# Designing a minibinder against ferredoxin

A phenylalanine on a helix of the target, an Actinomycetes ferredoxin, offers the only aromatic ring in the site studied here.

Target sequence: MVSAQIVAKRETCIGAGQCVFADPDAFDQDDNGLVVVLQADPASPDALARAKEAVNVCPSRSITLLA

Starting minibinder, 89 residues: SEYEAFMELRRLMLRYGELVYDLQMAERLDRRVLKEYIDVSNRILEIIINNRRFRAFRKIVVKSIKNLVKKYPGSKELKEAYERYLRNQ

Co-folded model of the target and the binder:
Amino acid sequence: MVSAQIVAKRETCIGAGQCVFADPDAFDQDDNGLVVVLQADPASPDALARAKEAVNVCPSRSITLLA
Amino acid sequence: SEYEAFMELRRLMLRYGELVYDLQMAERLDRRVLKEYIDVSNRILEIIINNRRFRAFRKIVVKSIKNLVKKYPGSKELKEAYERYLRNQ
Repeated sequence: MVSAQIVAKRETCIGAGQCVFADPDAFDQDDNGLVVVLQADPASPDALARAKEAVNVCPSRSITLLA
Repeated sequence: SEYEAFMELRRLMLRYGELVYDLQMAERLDRRVLKEYIDVSNRILEIIINNRRFRAFRKIVVKSIKNLVKKYPGSKELKEAYERYLRNQ
């Protein structure tokens, strides 16, 4: 079974919120603007595409996908 | 159209993230970077005001402006941008 997992590094997050813009179903921000993962398992091709976009647009590279 | 507005918002949000990074990582306030940040943040707000389905994205900017105001408490421009976003919720 091939799957991907969203992993977010809060310690490098700068609170720009690009991940929330790219995938608001999978990401949120806390009161300080730091990333919160709402759904770590992209369940569809569309969800996986949005997760990949979040990886690409994060300016501090705080989001990764693990196979 | 709504599609065109979203594609412009997407382009602006990408640039916005780069500017937030530059301002958050800088040791001092760079006036050129700040000027572009304010311009981009205002253009984003205009799109959100004119397209209510995008309202949820406003809080992304509110949170990052708030953090920038904390980092640069002497910047009148950042405080004004923050107030503009708060008034237009």

That ring, Phe21, meets the binder's first and third helices. The first also reaches target Ile14 and Pro59, while the third runs past target Gln29 through Gly33. All structures and outcomes here are computed, with each edit judged from a predicted interface rather than measured. Every round edits the baseline, the best binder so far.

## Glutamine 24 to methionine, isoleucine 65 to valine

What do these edits in the first and third helices do? Together they are expected to enhance affinity, and both enter the baseline. Met24 packs against target Ile14, which glutamine only grazed, while position 65 makes no lasting contact either way. The hydrophobic pairing may explain the gain, but neither edit is tested alone.

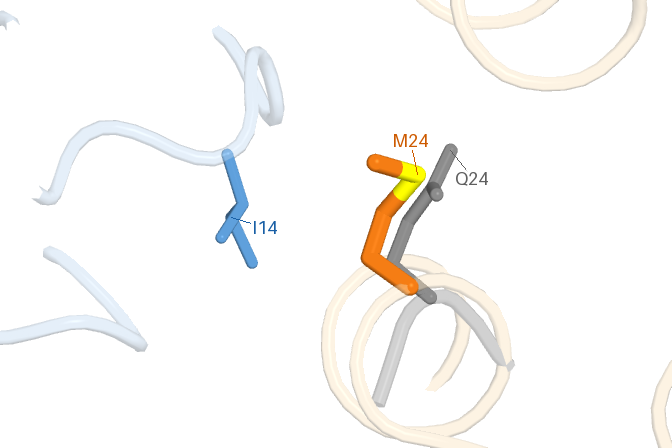
Glutamine 24 to methionine beside target Ile14, with the old side chain gray, the new orange and target residues blue. Only one of the repeated predictions is pictured each time, with dashes for its possible hydrogen bonds; the text goes by what most predictions agree on, which may be fewer bonds.

## Methionine 24 to lysine

How does a charge fare here? Predicted affinity holds steady, and methionine stays. Lysine also rests on target Ile14, perhaps using its hydrocarbon stem as methionine would.

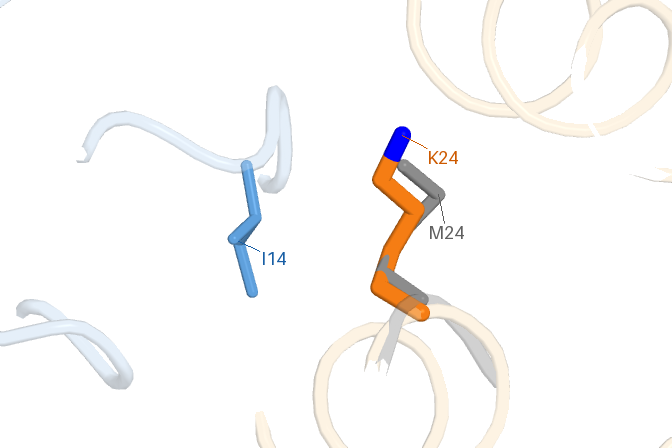
Methionine 24 to lysine beside target Ile14.

## Serine 64 to histidine

What follows from this third-helix edit? It is expected to reduce affinity sharply and is dropped. Serine only brushes target Gly15, and the histidine variant cannot be placed reliably on the target. A ring may not fit so near the target's backbone.

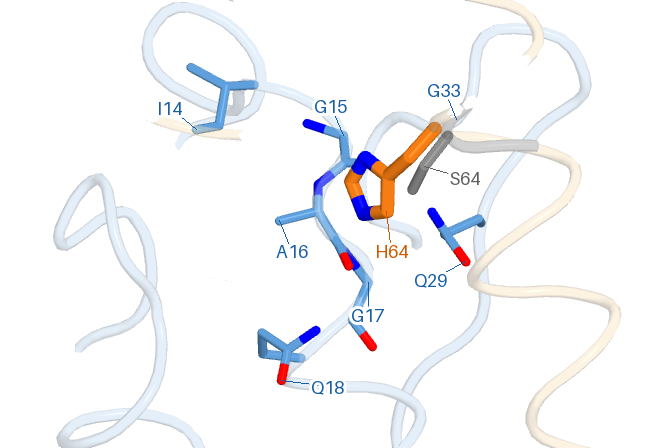
Serine 64 to histidine, overlaid on the earlier pose, near target Ile14 through Gln18, Gln29 and Gly33.

## Lysine 63 to phenylalanine

What about a ring one position earlier? This edit is expected to enhance affinity and is kept. Lysine hydrogen-bonds to the backbone of target Gln29 and lies against Gln29 and Gly33. Phenylalanine loses the bond but extends the packing to target Asp31, suggesting that a flat ring can suit this polar stretch.

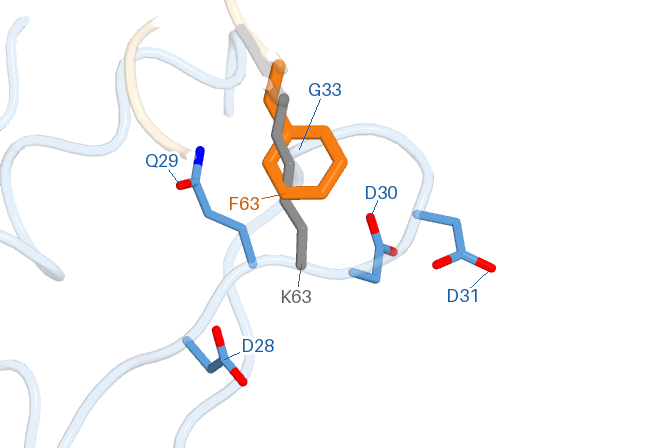
Lysine 63 to phenylalanine beside target Asp28 through Asp31 and Gly33.

## Lysine 59 to proline, phenylalanine 63 to lysine

How does this third-helix pair compare? Modelled affinity barely moves, so the baseline stands. Proline gives up a salt bridge to target Asp28 and only skims Gln29. Lys63 hydrogen-bonds to the backbone of target Gln29 and Asp30, which might compensate.

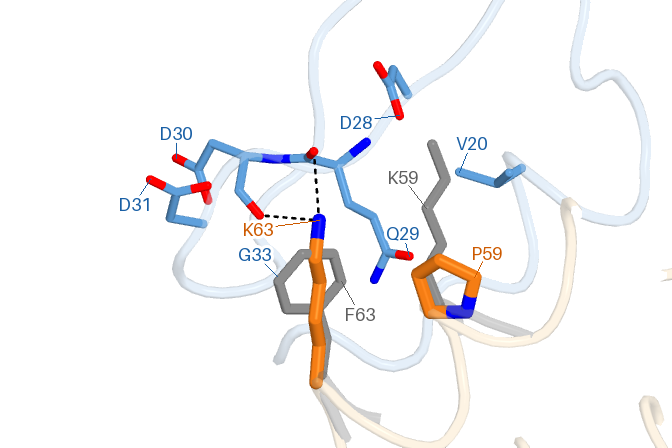
Lysine 59 to proline and phenylalanine 63 to lysine near target Val20, Asp28 through Asp31 and Gly33.

## Asparagine 67 to phenylalanine

What does a ring do farther along the third helix? A large loss of affinity is predicted, and asparagine stays. Its hydrogen bond to the backbone of target Asn32 gives way to packing against Ile14, Gly15, Asn32, Gly33 and Leu34. Broader contact apparently cannot replace a small, well-placed polar group.

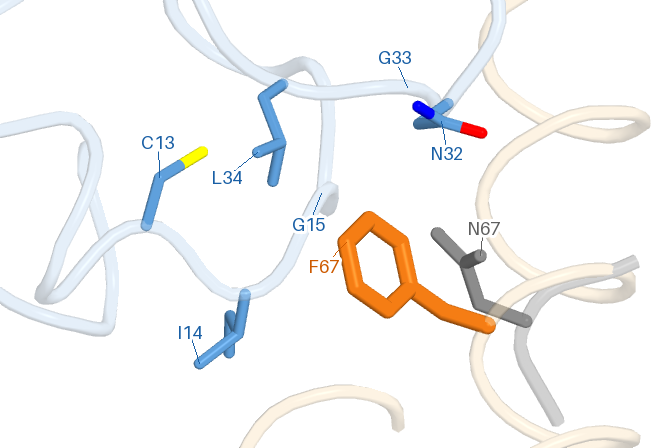
Asparagine 67 to phenylalanine among target Cys13 through Gly15 and Asn32 through Leu34.

## Glutamate 4 to methionine, phenylalanine 63 to tyrosine

What comes of this combination? It is expected to leave affinity much the same, and neither edit is kept. Position 4, in the first helix, never settles against the target. Tyr63 preserves the packing on target Gln29, Asp31 and Gly33.

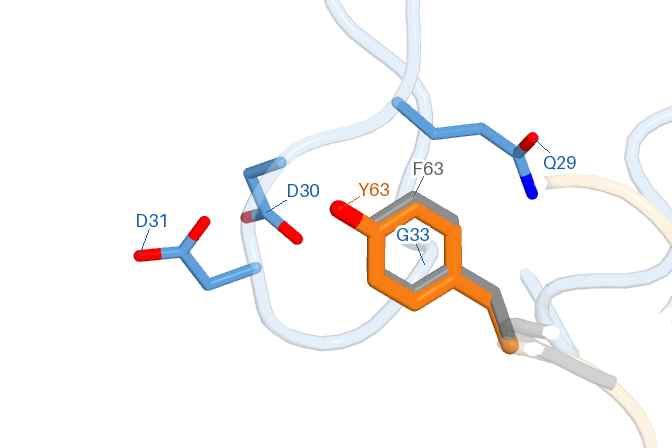
Phenylalanine 63 to tyrosine beside target Gln29 through Asp31 and Gly33.

## Tyrosine 16 to phenylalanine

What happens when this first-helix ring loses its hydroxyl? The edit is expected to enhance affinity and joins the baseline. Either ring only grazes target Ala16 and Gln18, so direct contacts do not explain the gain. Binder Val20 now packs against target Ile14, possibly reflecting a subtle shift of the helix.

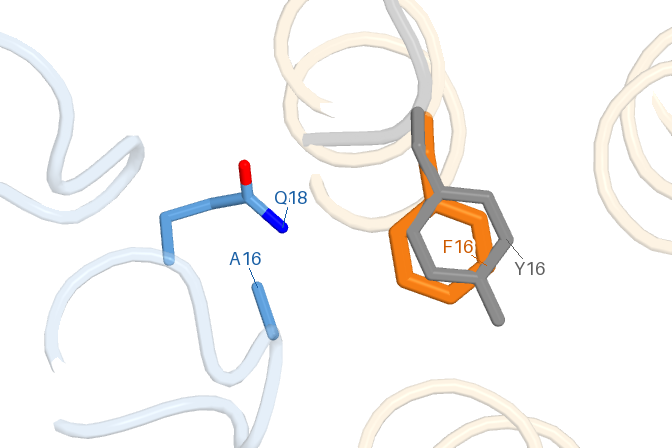
Tyrosine 16 to phenylalanine near target Ala16 and Gln18.

## Glycine 17 to methionine, tyrosine 21 to glutamine

How does the first helix take these edits? They are expected to reduce affinity greatly and are discarded. Met17 presses on target Gln18 and Val57, where glycine made only glancing contact with the site. Gln21 keeps target Pro59 but loses tyrosine's packing on Ile14 and Ser60, and binder Val20 also leaves Ile14. Added bulk, the missing ring or both could be responsible.

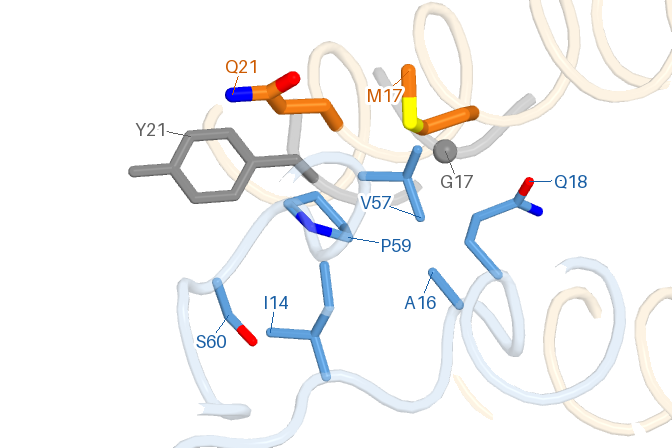
Glycine 17 to methionine and tyrosine 21 to glutamine near target Ile14, Gln18, Val57, Pro59 and Ser60.

## Phenylalanine 63 to lysine

What does this reversal do alone? Computed affinity is about level, and phenylalanine remains. Lysine retains target Gln29 and Gly33 and trades packing on Asp31 for a hydrogen bond to the Asp30 backbone. The contacts do not explain why the ring's earlier advantage fails to show here.

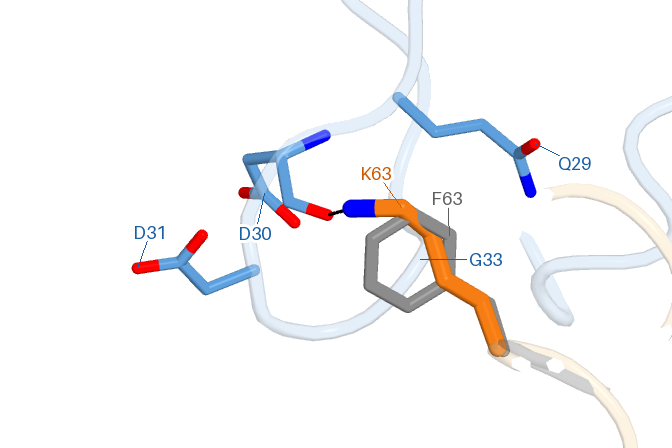
Phenylalanine 63 to lysine beside target Gln29 through Asp31 and Gly33.

## Phenylalanine 6 to isoleucine, leucine 14 to phenylalanine

What if the first helix loses one ring and gains another? No clear affinity change is predicted, and neither edit is adopted. Ile6 barely reaches target Phe21, where phenylalanine packed, while either residue at position 14 just brushes target Gln18. The ring at position 6 seems dispensable, at least in this pairing.

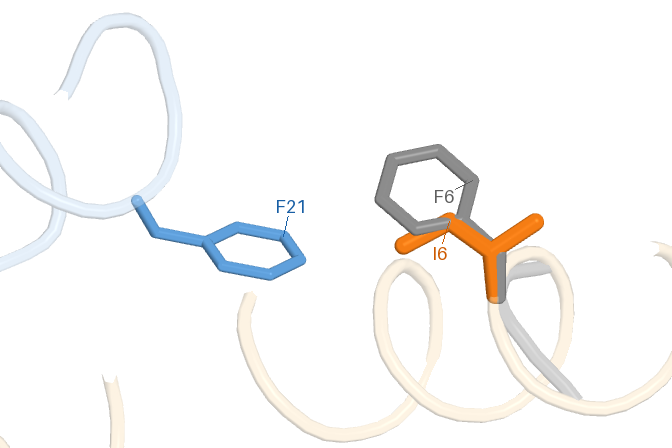
Phenylalanine 6 to isoleucine beside target Phe21.

## Tyrosine 72 to tryptophan

How does a larger ring fare in this binder loop? Expected affinity is essentially unchanged, so tyrosine stays. Neither ring engages the target steadily.

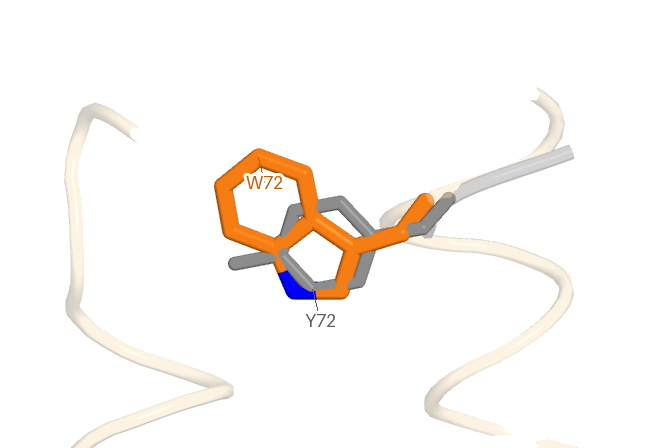
Tyrosine 72 to tryptophan, with no target residue near enough to draw.

## Isoleucine 60 to alanine

What does shortening this third-helix side chain do? Predicted affinity falls steeply, and the edit is rejected. Isoleucine covers target Gly17, Val20 and Phe21; alanine keeps only Gly17 and adds a backbone hydrogen bond to target Gln29.

Elsewhere, binder Met24 loses target Ile14, and binder Lys66 loses its bond to the backbone of target Asp31. Binder Met13, Leu14 and Phe57 gain contacts, but these apparently cannot make up for uncovering the hydrophobic patch.

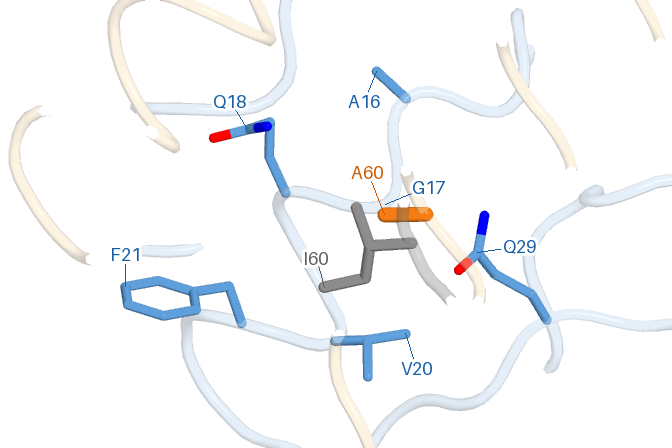
Isoleucine 60 to alanine near target Gly17, Val20, Phe21 and Gln29.

## Alanine 81 to leucine

What about more bulk in the fourth helix? Modelled affinity is similar, and alanine is retained. Neither residue holds a target contact. Binder Lys66 loses its bond to the backbone of target Asp31, suggesting that this bond matters little.

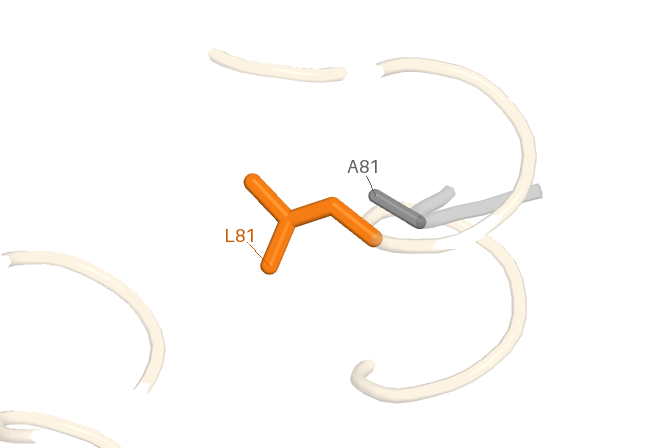
Alanine 81 to leucine, with no target residue close enough to show.

## Arginine 10 to valine

What follows from removing this first-helix charge? Affinity is expected to stay about even, and the baseline keeps arginine. Both side chains lie against target Phe21, so nonpolar contact probably suffices.

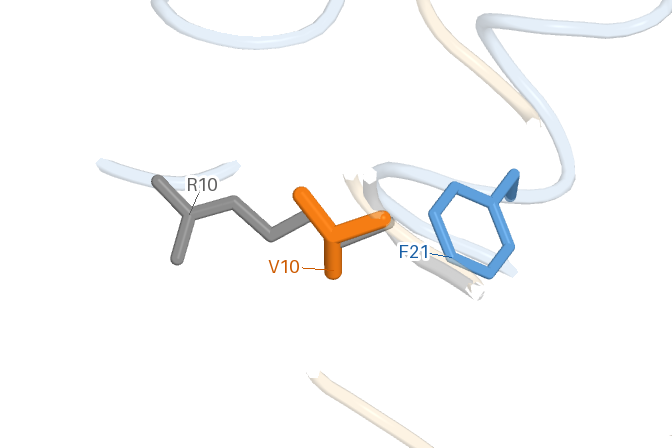
Arginine 10 to valine beside target Phe21.

## Lysine 70 to glutamine

How does a neutral residue fare late in the third helix? It makes little difference to predicted affinity and is set aside. Glutamine makes no lasting target contact, but lysine only skimmed target Asn32, leaving little to lose.

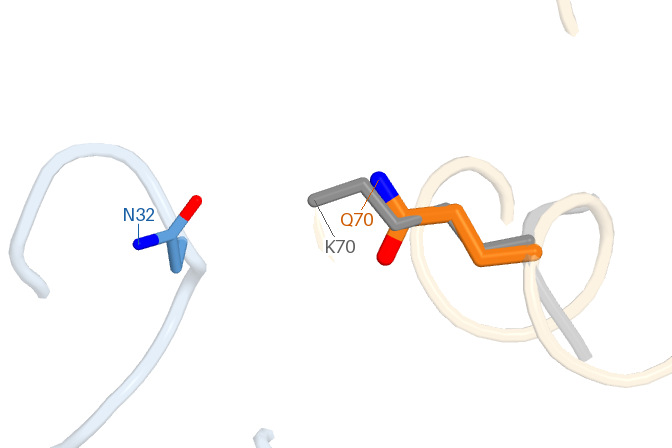
Lysine 70 to glutamine near target Asn32.

## Phenylalanine 63 to tyrosine

What does the added hydroxyl do by itself? Computed affinity hardly shifts, and phenylalanine stays. Both rings rest on target Gln29, Asp31 and Gly33, and the hydroxyl finds no new partner there.

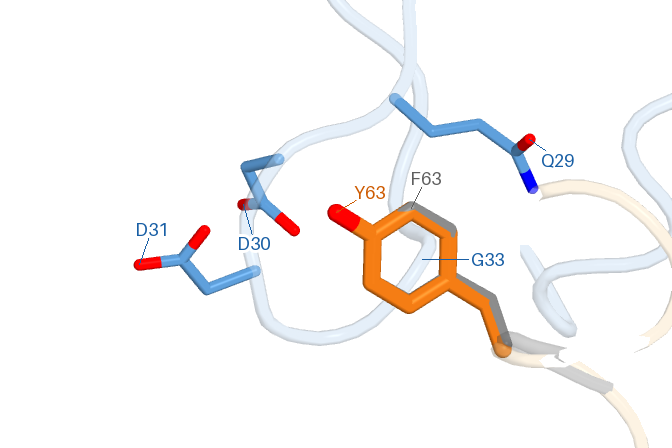
Phenylalanine 63 to tyrosine beside target Gln29 through Asp31 and Gly33.

## What this target wants

The best design carries glutamine 24 to methionine, isoleucine 65 to valine, lysine 63 to phenylalanine and tyrosine 16 to phenylalanine. Together these edits are expected to enhance affinity greatly over the start, and the interface is predicted with confidence.

Final sequence: SEYEAFMELRRLMLRFGELVYDLMMAERLDRRVLKEYIDVSNRILEIIINNRRFRAFRKIVVFSVKNLVKKYPGSKELKEAYERYLRNQ

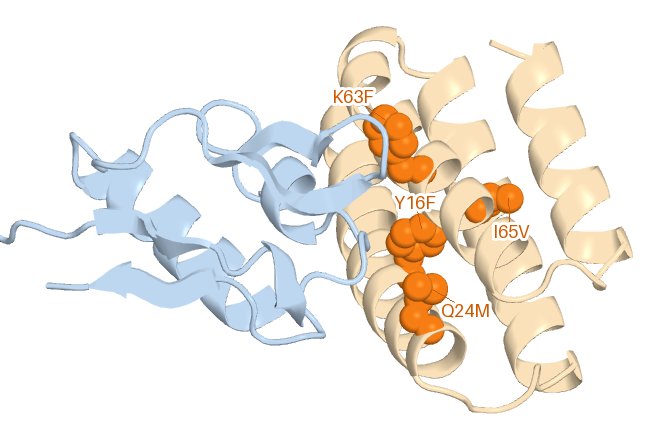
The final complex, with the target pale blue, the binder pale orange and side chains that differ from the start as orange spheres.

The predictions favor hydrophobic cover for target Phe21, supplied by binder Ile60 with Phe6, Leu9, Arg10, Met13 and Phe57. Position 60 appears to need its bulk, whereas 6 and 10 accept smaller nonpolar residues. Around target Ile14, they favor binder Val20, Tyr21 and a long side chain at 24, with phenylalanine preferred to tyrosine at nearby position 16.

Along target Gln29 through Gly33, they favor a ring at binder position 63, though lysine comes close in later rounds, and asparagine at 67 for its bond to the target's backbone. They argue against bulky rings at 64 or 67, trimming Ile60, and enlarging Gly17 while removing the ring of Tyr21.